# Reading the interface of a nanobody against an Aurantimonas toxin

The target is a toxin from Aurantimonas sp. 22II-16-19i, or possibly one domain of it: MKIAWSDEKDAILKQQYGFGFDRVVVALSAERLLDERAHPNRVRYPHQYQWIVEIDGYAWVVPFVRRADGVFFKTMYPSRKATKHYLESRK

The starting binder is a 124-residue nanobody: QVQLVESGGGLVQAGGSLRLSCAASGRISAAYRMGWFRQAPGKEREFVAAIGGIFDKTYYADSVKGRFTISRDNAKNTVYLQMNSLKPEDTAVYYCAALYPYSRSLSEDAVDYWGQGTQVTVSS

Co-folded model of the target and the binder:
């Protein structure tokens, strides 16, 4: 599986959060994937999916599109709703 | 609804090989680890092997490392357990299992879905 992203977007994320998409790849390799779901706005984003990934005890939403041989990450953002749902409510 | 159906169990002599299959029906999140547990008569069910994550990371109980190999075919929604160098101690009912999406535990407590089990008997 090939994983790709925009270098420009990655730089913006690193400035905003102190890390970028490479931390998502590390988390996936460490089996921190919490869920996979279709993008909730199917009308605007009919071909996008989301991975919910745990990084440093918090859930991040990673929208992506599928390609023939992999995925392309669109962005990433932390989610309090996903953190409560996937990390705090499941015991 | 998710159903897990095992096949490939049977009787084999010590030193022999068997390959178990587990076909999953219904939707299982890609976050789930798929794996195998086993239960010998009079004993608790114990972890054997699991495969999961985007990169197909594998896990094995110490008692089977080097002898058993877990793999999966996502196109067929099927998980395989290749069992080589079988010993009488491997005699058990083998259960396919889907383990909770975010779980570092490889115990029964992490299992959301169980198969019905398939008997493996290893004669000396």
């Amino acid at each position: 599986m090939k994983i790709a992203w925009s270098d420009e977007k990655d730089a913006i994320l690193k400035q905003q959060y102190g890390f970028g998409f490479d931390r998502v790849v590390v988390a996936l390799s460490a089996e921190r994937l919490l869920d996979e779901r279709a993008h909730p706005n199917r009308v605007r984003y009919p071909h996008q999916y989301q991975w919910i990934v745990e990084i440093d005890g918090y859930a991040w939403v990673v929208p992506f599109v599928r390609r023939a041989d992999g995925v392309f990450f669109k962005t990433m953002y932390p989610s309090r709703k996903a953190t409560k749902h996937y990390l705090e409510s499941r015991k | 609804q998710v159903q897990l159906v095992e096949s490939g169990g049977g009787l084999v002599q010590a030193g022999g090989s068997l390959r178990l299959s587990c076909a999953a029906s219904g939707r299982i999140s890609a976050a789930y680890r798929m794996g195998w547990f086993r239960q010998a008569p009079g004993k608790e069910r114990e972890f054997v092997a699991a495969i999961g994550g985007i990169f197909d990371k594998t896990y094995y109980a110490d008692s089977v490392k080097g002898r058993f190999t877990i793999s999966r075919d996502n196109a067929k929604n099927t998980v395989y357990l290749q069992m080589n160098s079988l010993k009488p101690e491997d005699t058990a009912v083998y259960y396919c299992a889907a383990l909770y999406p975010y779980s570092r535990s490889l115990s029964e407590d992490a299992v959301d879905y169980w198969g019905q089990g398939t008997q493996v008997t290893v004669s000396s």

Residues are numbered sequentially along each chain, not by an antibody scheme. All structures and binding outcomes here are computational estimates, and none has been measured.

The site has a greasy patch, formed by target Met1, Ile3, Leu28 and Trp51, which meets Ile54 and Phe55 of the binder's CDR2 loop. Beside it, the target's Glu31-to-Asp35 stretch mixes charges with leucines and touches all three CDRs. CDR3 also reaches target Glu54, Leu87 and Arg90.

Each trial edits the parent, meaning the best design so far. Edited residues always belong to the binder.

## Trial 1: Gly53Ser + Asp109Glu

Gly53 in CDR2 only grazes target Glu31, and Asp109 in CDR3 has no lasting contact. The variant is predicted to bind better and becomes the parent.

Ser53 hydrogen-bonds to Glu31 through both backbone and side chain, although binder Arg33 loses its salt bridge there. Glu109 stays clear of the target, so the new hydroxyl is the likelier cause.

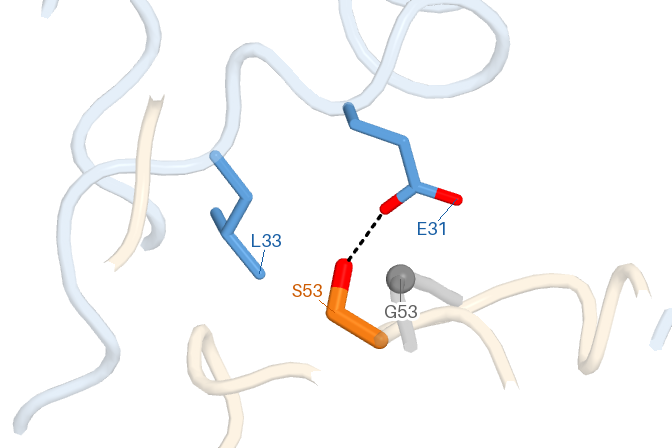
Gly53Ser near target Glu31 and Leu33, with the old side chain gray, the new one orange and target residues blue. In every panel, a dashed line is a polar contact in that particular model; the description keeps to bonds found in a majority of the models.

## Trial 2: Ala30Leu + Ala31Pro

In CDR1, Ala30 rests against target Glu36, and Ala31 against Leu33 and Leu34. Computed binding goes down sharply, and the parent stays.

The variant has no reliable placement on the target. Leucine may crowd the interface, or proline may distort the loop.

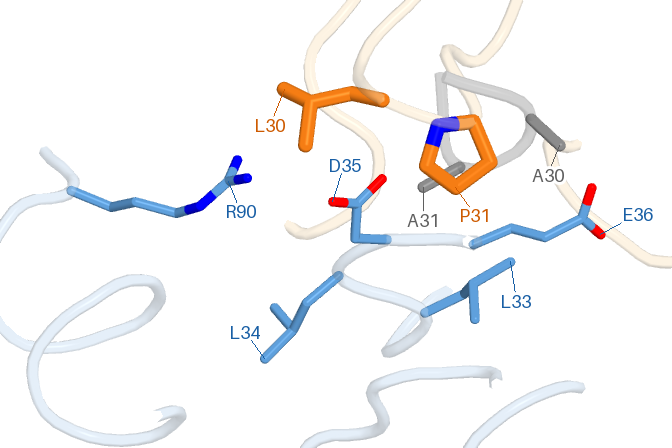
Ala30Leu + Ala31Pro beside target Leu33, Leu34 and Glu36.

## Trial 3: Ser29Arg + Arg104Asp

Ser29 in CDR1 hydrogen-bonds to target Asp35, while Arg104 in CDR3 sits near the like-charged target Arg32. This pair is predicted to bind worse and is dropped.

Both edits look electrostatically complementary, yet no dependable binding geometry emerges to explain the loss. Opposite charges help only if they can reach each other.

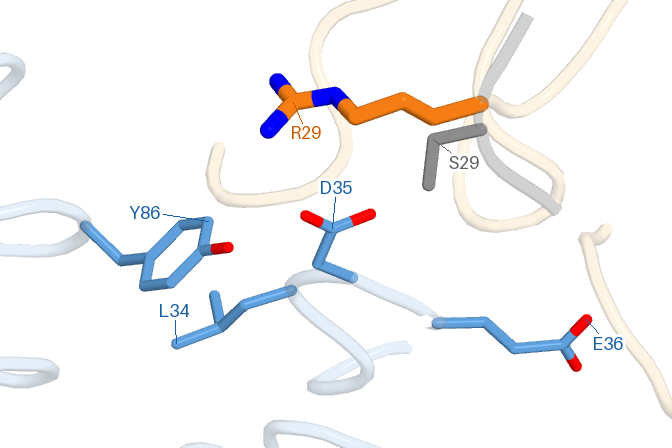
Ser29Arg near target Asp35 and Glu36.

## Trial 4: Ser29Pro + Ser53Ala

These serines hydrogen-bond to target Asp35 and Glu31, respectively. Replacing them is predicted to make binding much worse, so both remain.

The resulting complex is too uncertain to read. Plausibly, removing both hydroxyls leaves the two carboxylates short of partners.

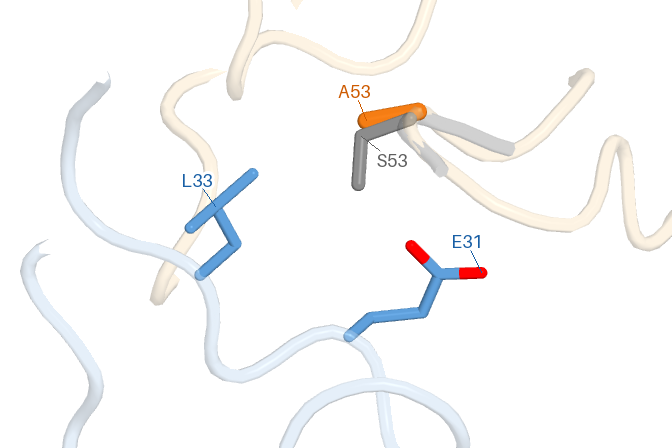
Ser53Ala beside target Glu31 and Leu33.

## Trial 5: Ile54Glu + Phe55Ile

Ile54 lies against target Met1, Leu33 and Trp51, and Phe55 against Ile3, Leu28 and Ser29. Computed binding goes down, and the edits are discarded.

The variant's position is unresolved. Burying glutamate among nonpolar groups is probably costly, and isoleucine offers less surface than the phenyl ring.

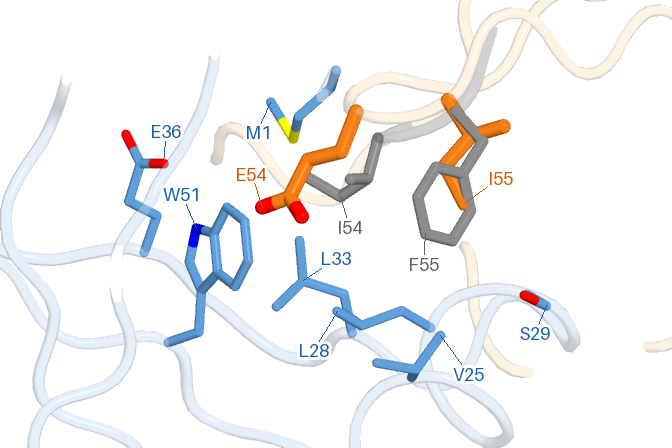
Ile54Glu + Phe55Ile among target Met1, Leu28, Ser29 and Trp51.

## Trial 6: Ala30Gly + Ser53Glu

Ala30 touches target Glu36, and Ser53 hydrogen-bonds to Glu31. The variant is predicted to bind far worse, leaving the parent unchanged.

No trustworthy arrangement is found. Glu53 would bring one negative charge up against another, while glycine may loosen CDR1.

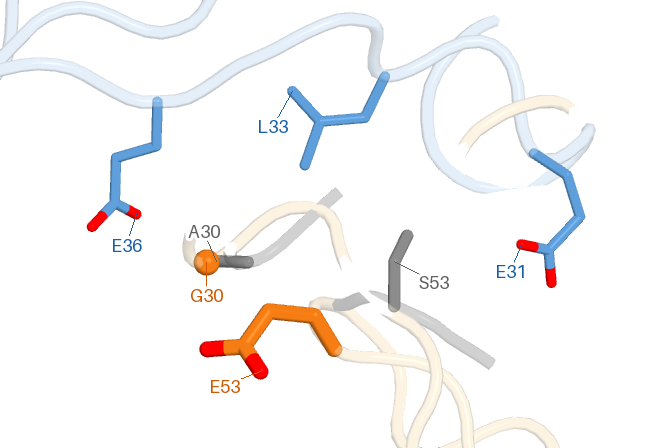
Ala30Gly + Ser53Glu with target Glu31, Leu33 and Glu36.

## Trial 7: Ala31Trp + Ile54Val

Ala31 nestles against target Leu33 and Leu34, while Ile54 contacts Met1, Leu33 and Trp51. Computed binding goes down steeply, and neither edit is kept.

Contacts cannot be assigned with confidence. Tryptophan may be too large for a space that suits a methyl group, and valine may underfill the greasy patch.

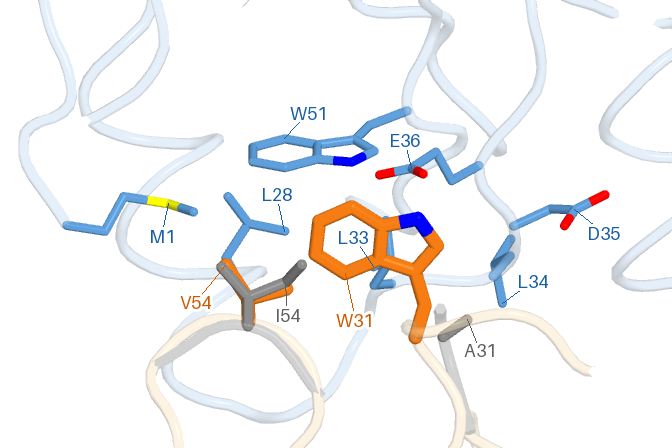
Ala31Trp + Ile54Val near target Met1, Leu33, Leu34 and Trp51.

## Trial 8: Pro101Ala + Ser103Arg

In CDR3, Pro101 skims target Leu33, Leu34 and Arg90, and Ser103 makes no persistent contact. This design is predicted to bind much better and takes over as the parent.

The nanobody shifts on the target. Binder Arg27 gains a salt bridge to Glu36 and lies against the like-charged Arg66, while Ser29 lets go of Asp35. The edited residues explain little directly: Ala101 only brushes Glu31, and Arg103 approaches another positive charge, Arg90. Removing proline may let the loop reseat, but the two effects are not separated.

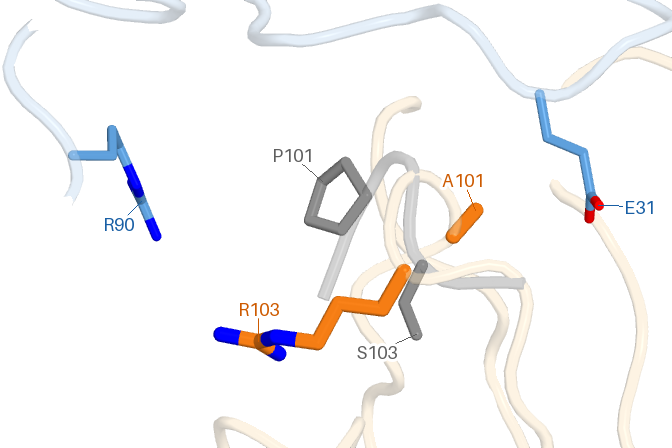
Pro101Ala + Ser103Arg with target Glu31 and Arg90.

## Trial 9: Ala31Phe + Phe55Gln

Ala31 now touches target Leu33, and Phe55 still covers Ile3, Leu28 and Ser29. Computed binding goes down by a wide margin, so the parent stands.

The model settles on no convincing complex. A ring at 31 may not fit, and polar glutamine is a poor substitute for phenylalanine on a largely nonpolar surface.

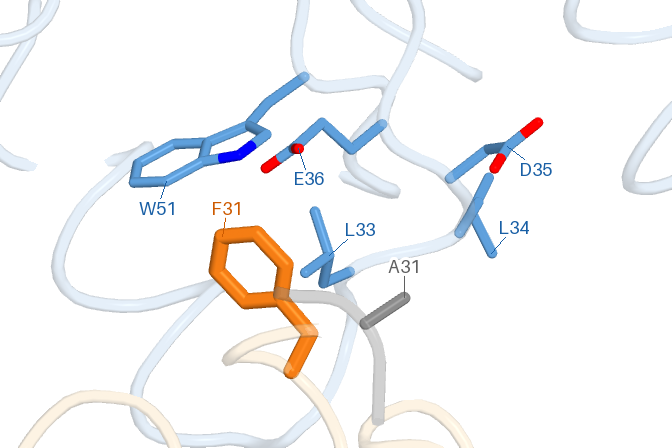
Ala31Phe beside target Leu33, Leu34 and Trp51.

## Trial 10: Ala30Phe + Tyr102Gly

Ala30 now leans on target Trp51. Tyr102 in CDR3 lies across Arg32, Leu34 and Glu54, and hydrogen-bonds to the last. The pair is predicted to bind far worse and is set aside.

Phe30 reaches both Met1 and Trp51, but binder Ile54 loses its packing and backbone hydrogen bond with Met1. Gly102 scarcely meets Leu34. Losing the tyrosine and displacing Ile54 probably both contribute.

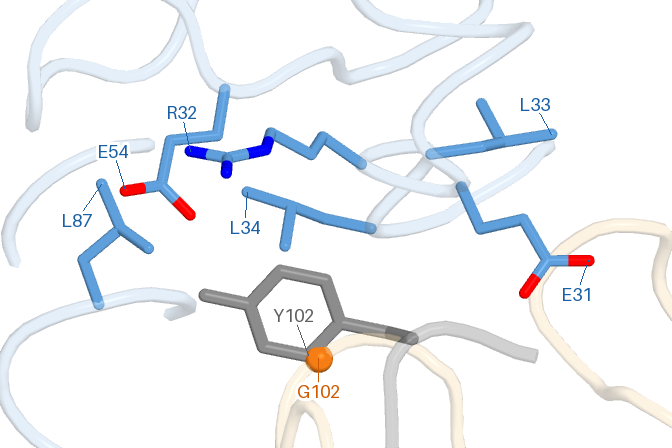
Tyr102Gly near target Arg32, Leu34 and Glu54.

## Trial 11: Ile54Trp + Phe55Thr

Ile54 contacts target Met1, Leu28 and Trp51, with a backbone hydrogen bond to Met1. Phe55 covers Ile3, Leu28 and Ser29. Computed binding goes down heavily, and the parent is retained.

Trp54 reaches Met1, Ile3 and Leu28 but gives up Trp51 and the hydrogen bond, while Thr55 hardly reaches Leu28. One large ring apparently cannot replace two well-fitted side chains.

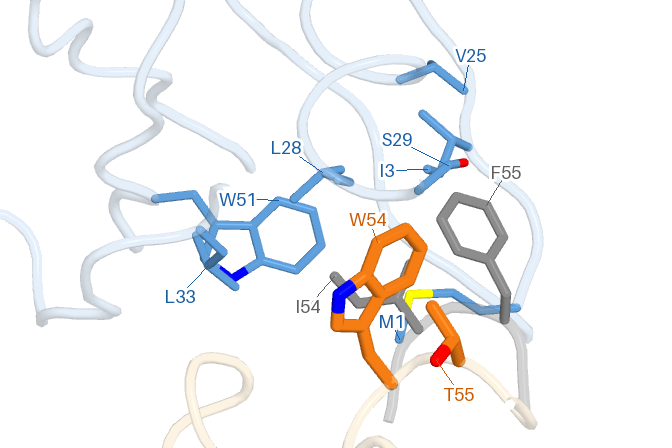
Ile54Trp + Phe55Thr among target Met1, Ile3, Leu28 and Trp51.

## Trial 12: Tyr59Asn + Tyr102Asp

Tyr59 in CDR2 hydrogen-bonds to target Glu31. Tyr102 does the same to Glu54 while covering Arg32 and Leu34. The variant is predicted to bind much worse and goes no further.

Both hydrogen bonds disappear, and Asp102 keeps only Leu34. New salt bridges, from binder Lys57 to Glu31 and Arg104 to Glu54, do not compensate. The shorter side chains likely lack the tyrosines' reach and surface.

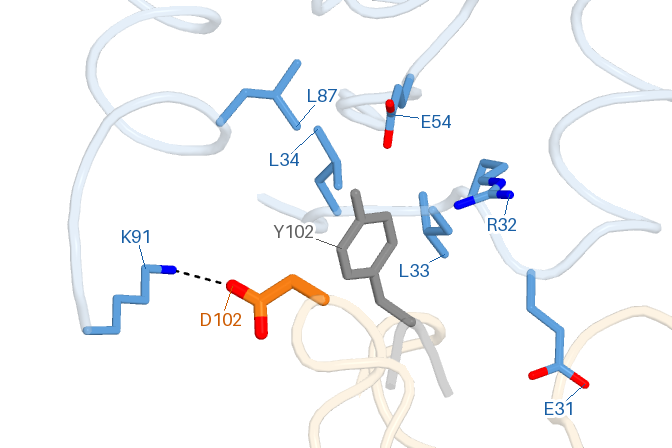
Tyr102Asp near target Arg32, Leu34 and Glu54.

## Trial 13: Ser105Asp + Ser107Thr

Neither of these CDR3 serines stays in touch with the target. Computed binding goes up, and the variant becomes the parent.

The new residues make no stable contact either, so the effect is probably indirect, through loop shape or charge. Binder Tyr102 gains packing on target Leu87. Binder Arg104 withdraws from Glu31 and Arg32, although Arg103 now approaches Arg32.

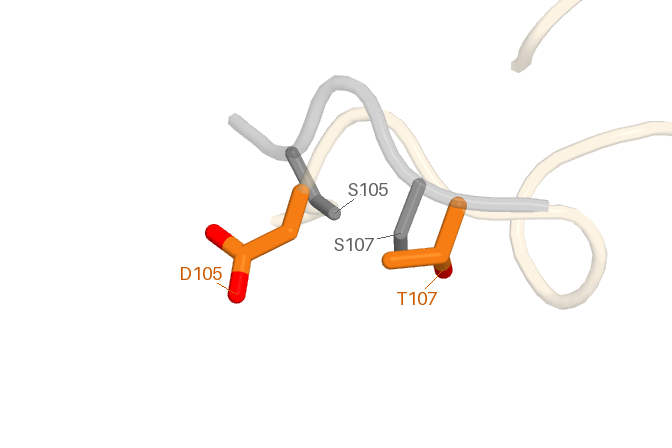
Ser105Asp + Ser107Thr, with no target residue close enough to be drawn.

## Trial 14: Ala30Val + Tyr100Arg

Ala30 touches target Trp51. Tyr100 in CDR3 lies against Leu34 and Arg90, hydrogen-bonding to the Leu34 backbone and to Arg90. The design is predicted to bind far worse and is not carried forward.

Val30 adds contacts with Leu33 and Glu36, but Arg100 only brushes Leu34 and Asp35, and CDR2 loosens at Met1 and Ile3. Arginine probably sacrifices the tyrosine's bonds and may be repelled by Arg90.

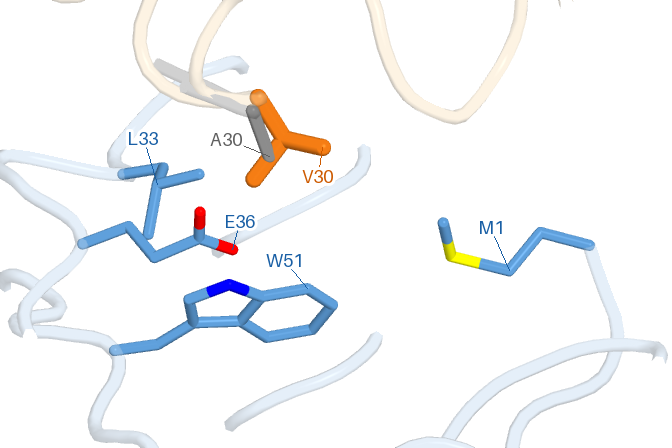
Ala30Val beside target Leu33, Glu36 and Trp51.

## Trial 15: Ala30Gly + Tyr102Asp

Ala30 meets target Trp51, while Tyr102 spans Arg32, Leu34, Glu54 and Leu87 and hydrogen-bonds to Glu54. Computed binding goes down greatly, and the parent holds.

No credible placement results. Both edits remove packing surface, and aspartate would put a negative charge near Glu54.

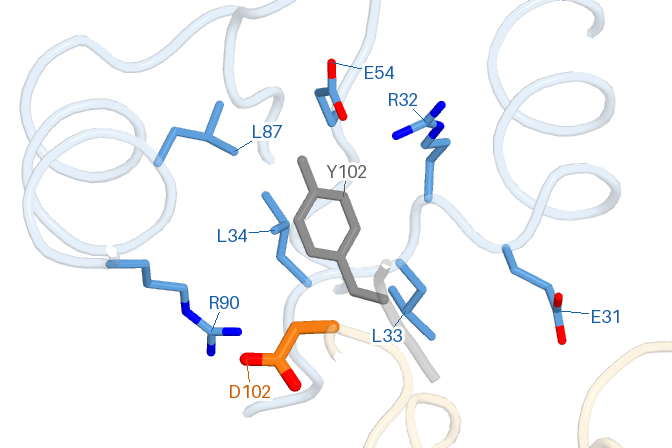
Tyr102Asp with target Arg32, Leu34, Glu54 and Leu87.

## Trial 16: Arg33Ile + Ser53Asp

In this parent, Arg33 in CDR1 forms a salt bridge with target Glu31, and Ser53 only grazes Met1. The pair is predicted to bind much worse and is rejected.

Ile33 makes just a glancing contact with Glu31, and Asp53 still grazes Met1. The lost salt bridge is the likeliest cause, though added negative charge near Glu31 may contribute.

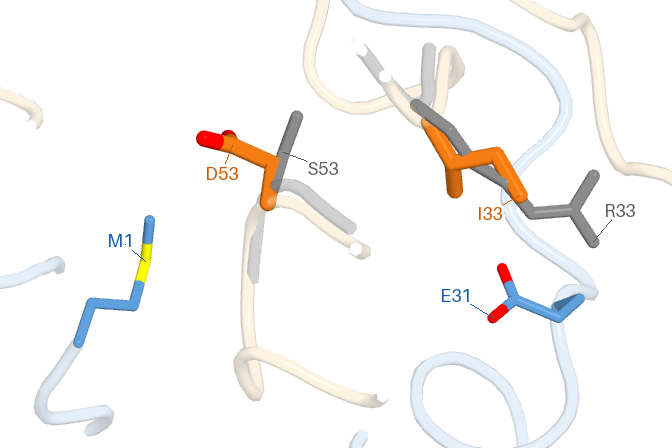
Arg33Ile + Ser53Asp near target Met1 and Glu31.

## What the target wants

The best design comes from trial 13 and carries Gly53Ser + Pro101Ala + Ser103Arg + Ser105Asp + Ser107Thr + Asp109Glu. It is predicted to bind far better than the start, with a confidently modelled interface.

Its sequence is: QVQLVESGGGLVQAGGSLRLSCAASGRISAAYRMGWFRQAPGKEREFVAAIGSIFDKTYYADSVKGRFTISRDNAKNTVYLQMNSLKPEDTAVYYCAALYAYRRDLTEEAVDYWGQGTQVTVSS

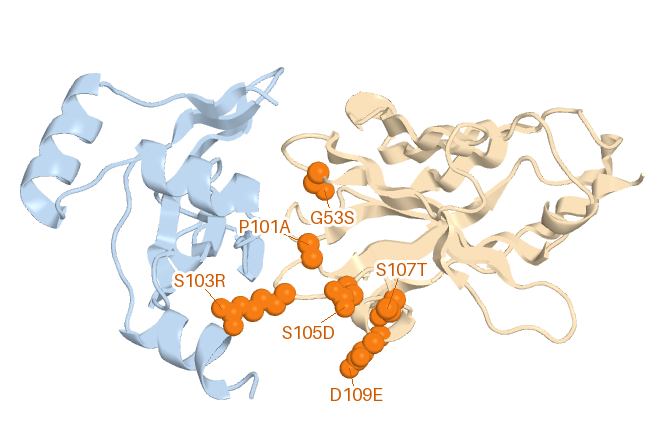
The final complex, with the target pale blue, the binder pale orange and side chains that differ from the start as orange spheres.

Because every trial pairs two edits, preferences at single positions are inferences. The predictions favor a branched hydrophobic residue at binder position 54 and an aromatic one at 55, together covering target Met1, Ile3, Leu28 and Trp51. They favor tyrosines at 100 and 102, which combine packing around target Leu34 with hydrogen bonds to Arg90 and Glu54.

The target's acidic residues are best met by positive charges and hydrogen-bond donors: binder Arg33 and Tyr59 for Glu31, and Arg27 for Glu36. Alanine suits binder positions 30 and 31, and serine suits 53. Most of the retained edits lie in CDR3, at positions with little direct contact.

The predictions argue against bulk at 30 and 31, acids at 53, 54 or 102, and giving up the aromatic rings at 55, 100 and 102.